Substitutions in a nanobody modelled against a Flavobacteriaceae acetyltransferase

The target is an acetyltransferase from Flavobacteriaceae, possibly a single domain of it: MIVKPEIVLVGGGGHCHSVLDVIEQENMFIIKGIIDNNLPINHNILDYKIIGADKDIPHLAKDQVYFLITVGQIKSYSVRLKLAKLLEKHECKIASVISPRAYVSRHARIGEGTVVMHNAFVNANAQIGKHCIINTNAGIEHDSIIGNFCHVSTGSIVNGDCTVGDGCFLGSHSTISNGMKIIENSVIGAGKFFK

The starting nanobody, numbered sequentially like the target, is: QVQLQESGGGLVQPGGSLRLSCAASGRTSFVPAMGWFRQAPGKGREFVASIGWNLSRTDYTDSVKGRFTISRDNAKNTMYLQMNNLKPEDTATYYCARSKWYLPGGAESDYDHWGQGTQVTVSS

The two are predicted to dock like this:
Amino acid sequence: MIVKPEIVLVGGGGHCHSVLDVIEQENMFIIKGIIDNNLPINHNILDYKIIGADKDIPHLAKDQVYFLITVGQIKSYSVRLKLAKLLEKHECKIASVISPRAYVSRHARIGEGTVVMHNAFVNANAQIGKHCIINTNAGIEHDSIIGNFCHVSTGSIVNGDCTVGDGCFLGSHSTISNGMKIIENSVIGAGKFFK
Amino acid sequence: QVQLQESGGGLVQPGGSLRLSCAASGRTSFVPAMGWFRQAPGKGREFVASIGWNLSRTDYTDSVKGRFTISRDNAKNTMYLQMNNLKPEDTATYYCARSKWYLPGGAESDYDHWGQGTQVTVSS
């Protein structure tokens, strides 16, 4: 690996700050900048800058430029879905980012656009769909299946043999019991034990 | 729409070496994991090696560990398999494949695009 591709982050809020740190630690991309519809060009996000808005995606979509959605997700994934469709429309290359401080089993599967934050774990035979947030200290145990556009928040644990449908939000420090099925678009509150 | 082309196969004596290449062309909107599979006559297609975008994420079937090395050049959109200390049991048609996953689990079903194959024959 001689030349690192560039990455453009879509969304300049607080989640973007956390993802920037993971990207720096993984060190597989050069951070070109952030796009955000509500922040002016050259506005600083940590050591990086706002370089445009959603309308600029076609101009930014060049060889060796990758995109990652860094808009957060709490109860609804609709904004992230809209952005994913916009990136797909323009045939953008989509990155996934995995913290070197996370444990991801070689038997796990990770979809495009998904971020695995610091100290998270993804255990054997687990499957994570597209555009998920596996947040700081979150855990996905063996054989569990996480759909697309899910946010497994900070310190949340999905125990073994679970299925989590698309668009779910699992709040900080929540716990999903072994063998549970969580239907799509569910919201599990912070600290809840779902059994 | 994505096209994969293997090259570098051939006839080699036991203990010899070959380097396979897999060039990808066509439209790609995703840089997923890549892999090598092989199929001996009368056998099913088996996993040989995989490599993710993150080069620290490599995997090998046990029978080739220490002898084969997978690598990729993302700028050239090309993947390689360096095969050393070849044995008659390595004789097979070798296929490169592109995964539908950013990190695949190694199953054949994790791969959605395949090359046409290149023959490797290890014989005295």
């Amino acid at each position: 690996m001689i030349v690192k591709p560039e990455i453009v982050l879509v969304g300049g809020g607080g989640h973007c700050h956390s993802v920037l740190d993971v990207i720096e630690q993984e060190n597989m991309f050069i951070i070109k900048g952030i796009i955000d519809n509500n922040l002016p060009i050259n506005h600083n996000i940590l050591d990086y800058k706002i370089i445009g808005a959603d309308k600029d995606i076609p101009h930014l979509a060049k060889d060796q430029v990758y995109f990652l959605i860094t808009v957060g997700q709490i109860k609804s994934y609709s904004v992230r879905l809209k952005l994913a469709k916009l990136l797909e429309k323009h045939e953008c290359k989509i990155a996934s980012v995995i913290s070197p401080r996370a444990y991801v089993s070689r038997h796990a599967r990770i979809g495009e656009g998904t971020v695995v934050m610091h100290n998270a774990f993804v255990n054997a035979n687990a499957q994570i769909g597209k555009h998920c947030i596996i947040n700081t200290n979150a855990g996905i145990e063996h054989d569990s299946i996480i759909g697309n556009f899910c946010h497994v928040s900070t310190g949340s644990i999905v125990n073994g043999d679970c299925t989590v449908g698309d668009g779910c939000f699992l709040g900080s420090h929540s716990t999903i019991s072994n063998g549970m099925k969580i239907i799509e678009n569910s919201v599990i509150g912070a600290g809840k034990f779902f059994k | 729409q994505v096209q994969l082309q293997e090259s570098g196969g051939g006839l080699v004596q036991p203990g010899g070496s070959l380097r396979l290449s897999c060039a990808a062309s066509g439209r790609t909107s995703f840089v997923p994991a890549m892999g090598w599979f092989r199929q001996a006559p009368g056998k099913g297609r088996e996993f040989v090696a995989s490599i993710g975008w993150n080069l620290s994420r490599t995997d090998y079937t046990d029978s080739v560990k220490g002898r084969f090395t997978i690598s990729r050049d993302n700028a050239k959109n090309t993947m390689y398999l360096q095969m050393n200390n070849l044995k008659p049991e390595d004789t097979a048609t070798y296929y490169c494949a592109r995964s539908k996953w950013y990190l695949p689990g190694g199953a054949e079903s994790d791969y959605d695009h395949w090359g046409q194959g290149t023959q490797v024959t290890v014989s005295s």

All structures and effects described here are computed predictions that have not been verified by measurement.

Step 1 substitutes F to G at position 30 (CDR1) and D to N at position 59 (CDR2), and predicted binding moves upward. F30 has no steady contact, whereas G30 lies lightly against target Y66, K93, I94 and E112. N59 replaces a salt bridge to target R106 with simple packing. Removing the ring may let CDR1 settle, although the pair cannot be separated here. This design becomes the incumbent.

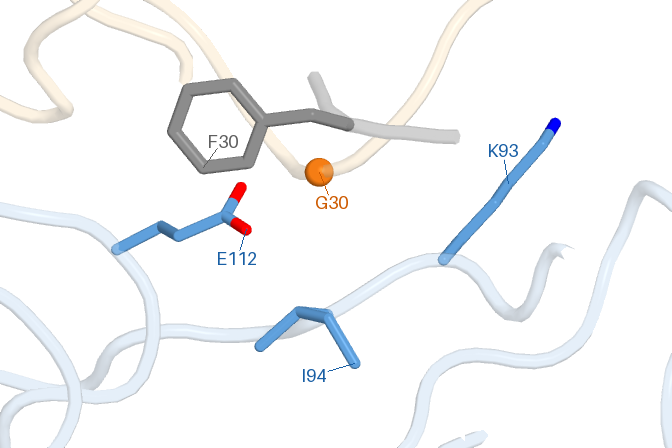
F to G at position 30 near target K93, I94 and E112, with the old side chain gray, the new one orange and target residues blue. In every panel, a dashed line is a polar contact in that particular model; the description keeps to bonds found in a majority of the models.

Step 2 makes two CDR1 substitutions, R to K at position 27 and G to R at position 30, and is predicted to be equivalent to the incumbent. K27 loses the packing and salt bridge with target E91. R30 gains a salt bridge to target E112 and a hydrogen bond to the C92 backbone. Gain and loss may cancel, and the incumbent stays.

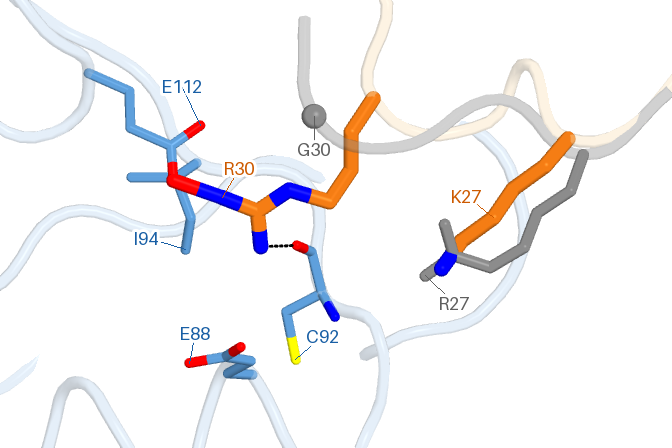
G to R at position 30 and R to K at position 27, with the old binder laid onto the new pose, near target E88, C92, I94 and E112.

The step 3 variant, R to Y at position 27 with W to Q at position 101 (CDR3), shows greatly reduced predicted binding. The model cannot place it reliably, so its contacts are unknown. In the incumbent, R27 pairs with target E91 and W101 covers target R109, I110, G111 and Q127. Glutamine lacks that broad aromatic face, but either substitution could be responsible, and neither is kept.

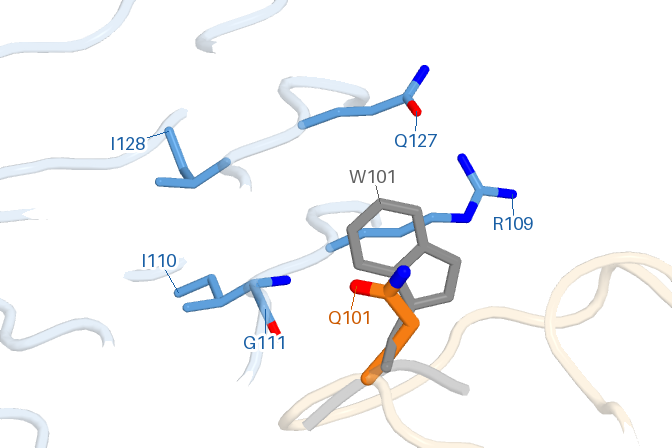
W to Q at position 101, with target R109, I110, G111, Q127 and I128.

Step 4, P to S at position 104 in CDR3, moves predicted binding in neither direction. Proline only grazes target R106, A108 and R109, and serine grazes the first two. The proline ring thus appears to contribute little, and the incumbent is retained.

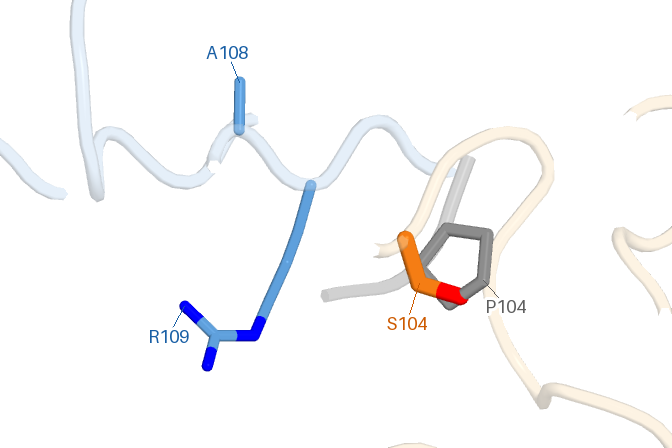
P to S at position 104, beside target A108 and R109.

Step 5, Y to W at position 102 with G to D at position 105, both in CDR3, gives weaker predicted binding than the incumbent. W102 keeps the backbone hydrogen bond with target I110, but its packing shifts from target S96 to V104. D105 only brushes target R106 and H107, forming no salt bridge. In CDR2, N54 loses target E26 and M28. The larger ring or the unpaired charge could be at fault, and both are discarded.

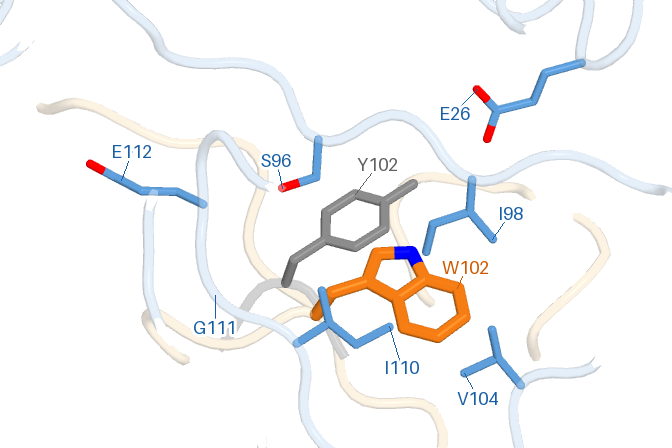
Y to W at position 102, among target E26, S96, I98, V104 and I110.

The step 6 variant, L to R at position 103 in CDR3, shows sharply reduced predicted binding. Leucine packs against target I98 and I110. Arginine keeps the I110 contacts and adds hydrogen bonds to the backbone of target V104 and S105, but gives up I98. These bonds probably fail to repay the cost of placing a charge on a hydrophobic patch near target R106 and R109. Leucine stays.

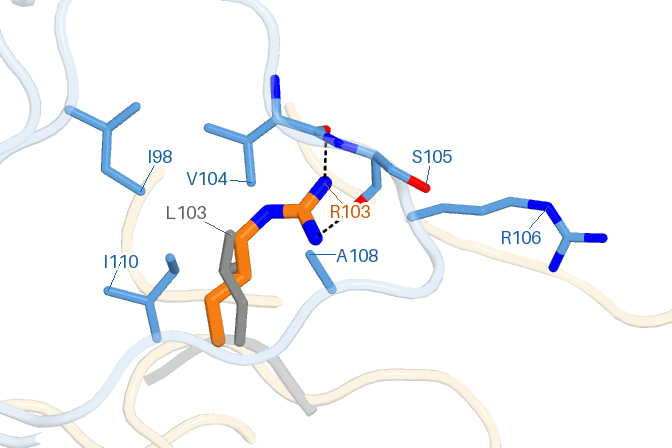
L to R at position 103, among target I98, V104, S105, R106 and I110.

Step 7 combines W to F at position 53 (CDR2) with D to P at position 110 (CDR3), and predicted binding moves downward. The smaller ring still meets target P5 and F29 but trades M28 for Y66. P110 rests against target R109 without the aspartate's salt bridge. Reduced nonpolar coverage, the lost charge pair or a stiffened loop could each contribute. The incumbent stands.

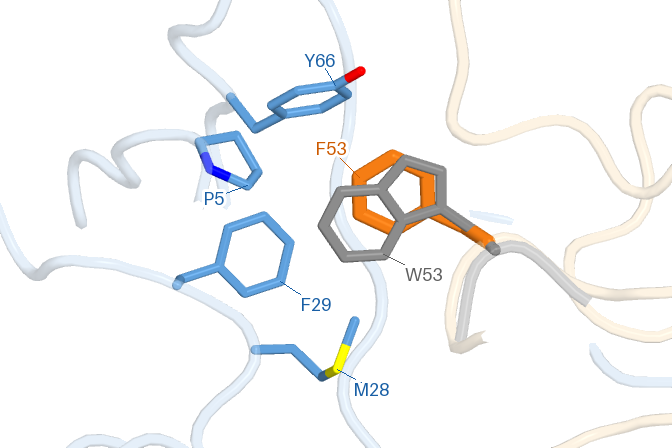
W to F at position 53, with target P5, M28, F29 and Y66.

Step 8, V to N at position 31 in CDR1, is predicted to bind more strongly than the incumbent. Asparagine preserves valine's packing against target Y66 and A95, and its amide adds a hydrogen bond to the target S96 backbone. Binder S29 gains hydrogen bonds to target I94 and E112, and binder Y102 gains one to target E26. This network seems to outweigh the contacts lost by N54 and N59 in CDR2. The variant becomes the incumbent.

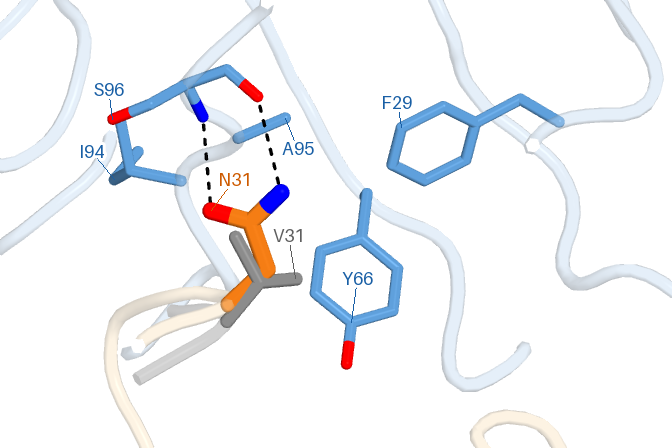
V to N at position 31, with target Y66, I94, A95 and S96.

The step 9 variant, R to K at position 27 with W to V at position 101, shows much reduced predicted binding and is discarded. K27 again fails to hold target E91. V101 reaches only target R109, leaving I110, G111 and Q127, and binder L103 loses packing as well. Because K27 was tolerated in step 2, albeit beside R30, the missing tryptophan is the likelier cause, which also fits step 3.

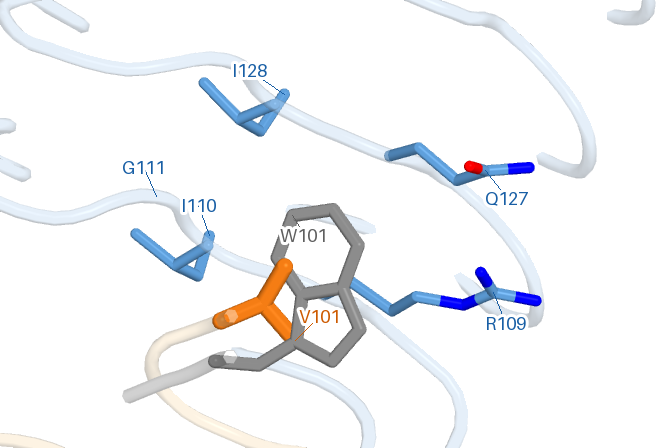
W to V at position 101, with target R109, I110, G111, Q127 and I128.

Step 10, N to D at position 59, restores the starting residue with no clear effect on predicted binding. Aspartate re-forms the salt bridge with target R106, which asparagine now scarcely reaches. The charge pair may gain little over contact with water. N59 stays, and this result suggests that G30 drove the improvement in step 1.

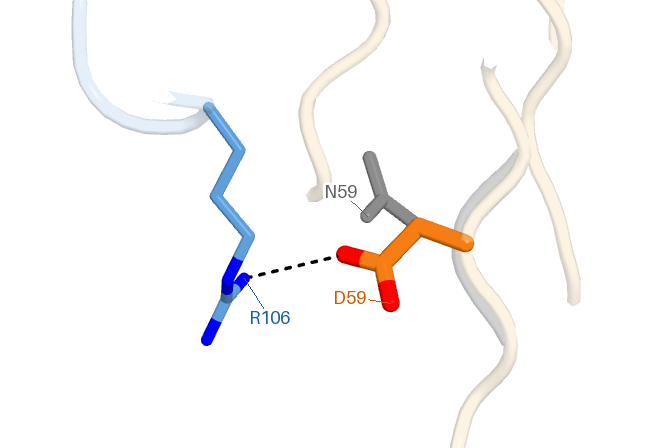
N to D at position 59, opposite target R106.

Step 11, G to S at position 30 with N to D at position 59, is far weaker than the incumbent in predicted binding. D59 again pairs with target R106, a neutral change on its own, which implicates serine. S30 makes the same faint contacts as glycine, yet binder N31 loses target A95 and S96, and binder S29 loses target E112. Glycine may permit a backbone shape that supports this network, which had not yet formed when R30 was tolerated. The incumbent is kept.

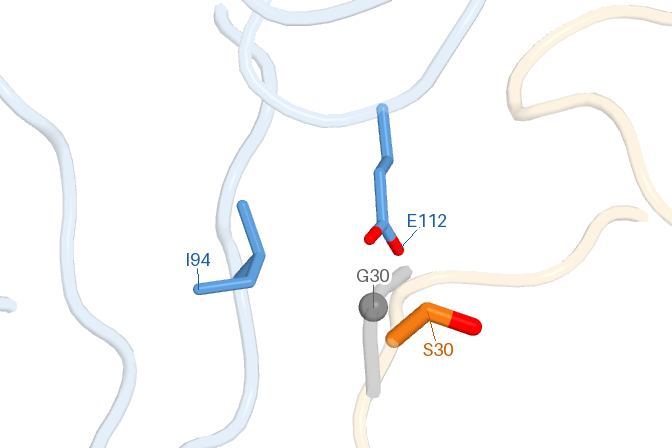
G to S at position 30, near target I94 and E112.

The step 12 variant, G to L at position 30 with Y to L at position 102, shows reduced predicted binding. L30 merely grazes target Y66, and binder S29 again loses target E112. L102 retains target S96 and I110 but, lacking a ring and a hydroxyl, loses the I98 packing and the hydrogen bond to E26. Either substitution could account for the decline, and neither is carried forward.

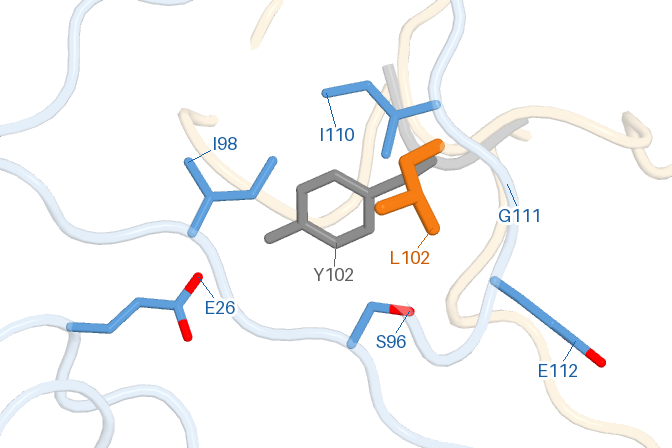
Y to L at position 102, among target E26, S96, I98 and I110.

Step 13 pairs G to E at position 30 with Y to S at position 102, and predicted binding moves steeply downward. The pose shifts, and E30 sits loosely by target K130 and the like-charged E112. S102 hydrogen-bonds to target S96 and the E112 backbone and keeps the backbone bond with I110, but loses tyrosine's packing and its bond to E26. Lost aromatic surface and a disturbed CDR1 may both matter. The incumbent remains.

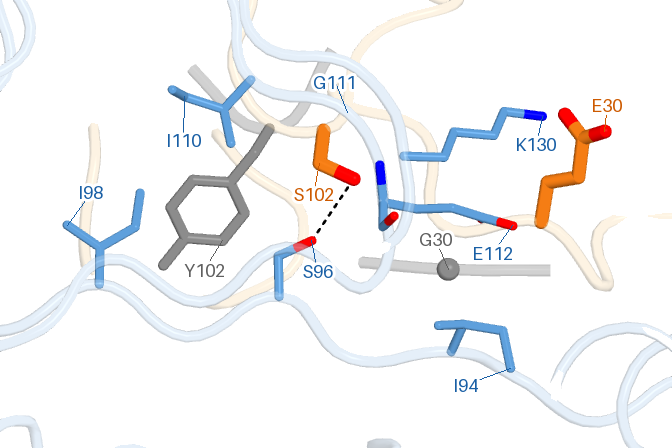
Y to S at position 102 and G to E at position 30, with target I94, S96, I98, I110, E112 and K130.

Step 14, G to L at position 105, gives stronger predicted binding than the incumbent. Glycine has no stable contact, whereas leucine packs against target H107 and R109. The histidine ring and the arginine's aliphatic stem probably offer surface that suits a nonpolar side chain better than the aspartate of step 5. Although binder L103 loses contact with target V104, the variant becomes the incumbent.

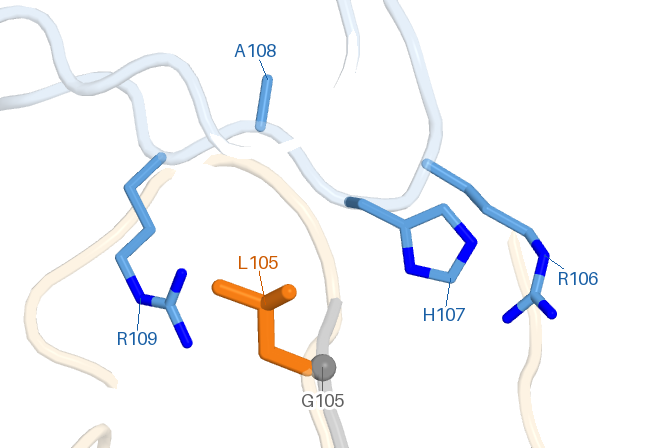
G to L at position 105, with target R106, H107, A108 and R109.

The step 15 variant, P to W at position 104, shows reduced predicted binding and is discarded. Like proline, tryptophan only skims target R106, while neighbouring binder L103 loses its packing against target A108. Since serine was tolerated here, bulk that disturbs the loop without finding a partner is a plausible explanation.

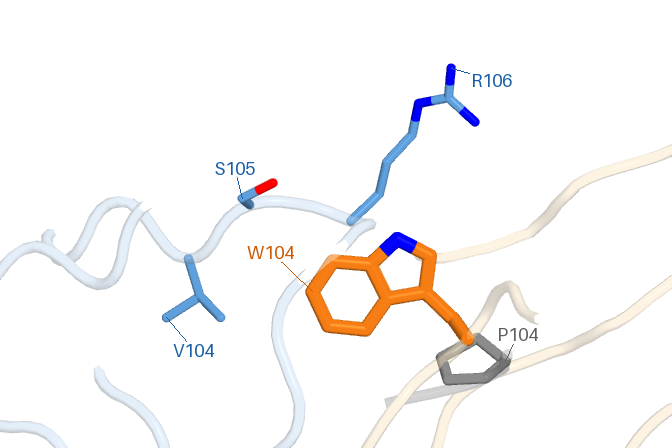
P to W at position 104, near target V104, S105 and R106.

The best design overall is that of step 14, which is predicted to bind far better than the start and has a confidently modelled interface. It carries F to G at position 30, V to N at position 31, D to N at position 59 and G to L at position 105.

Its sequence is: QVQLQESGGGLVQPGGSLRLSCAASGRTSGNPAMGWFRQAPGKGREFVASIGWNLSRTNYTDSVKGRFTISRDNAKNTMYLQMNNLKPEDTATYYCARSKWYLPLGAESDYDHWGQGTQVTVSS

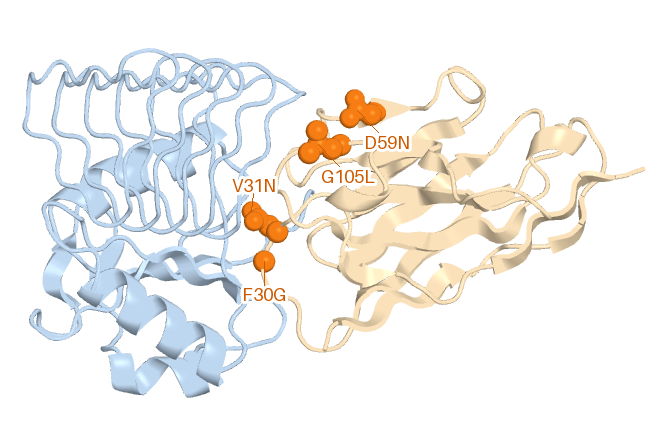
The whole final complex, with the target pale blue, the binder pale orange and side chains that differ from the start as orange spheres.

Against this target, the predictions favor a CDR3 rich in aromatic and nonpolar side chains. W101 covers the target from R109 to G111 along with Q127, and Y102 packs on target S96 and I98 while hydrogen-bonding to E26 and the I110 backbone. Leucine suits position 103, by target A108, and position 105, against target H107 and R109. In CDR1 they favor glycine at 30 and an asparagine at 31 that bonds to the target S96 backbone. W53, over target P5, M28, F29 and Y66, and D110, paired with target R109, appear worth keeping, although they were only changed together. Position 59 accepts asparagine or aspartate, and position 104 proline or serine.

The predictions argue against arginine at 103, tryptophan at 104 and serine at 30 beside N31. On the evidence of paired substitutions, they also discourage shrinking W101 or replacing Y102. An added salt bridge or hydrogen bond seems insufficient in itself, and is most promising where the existing packing survives.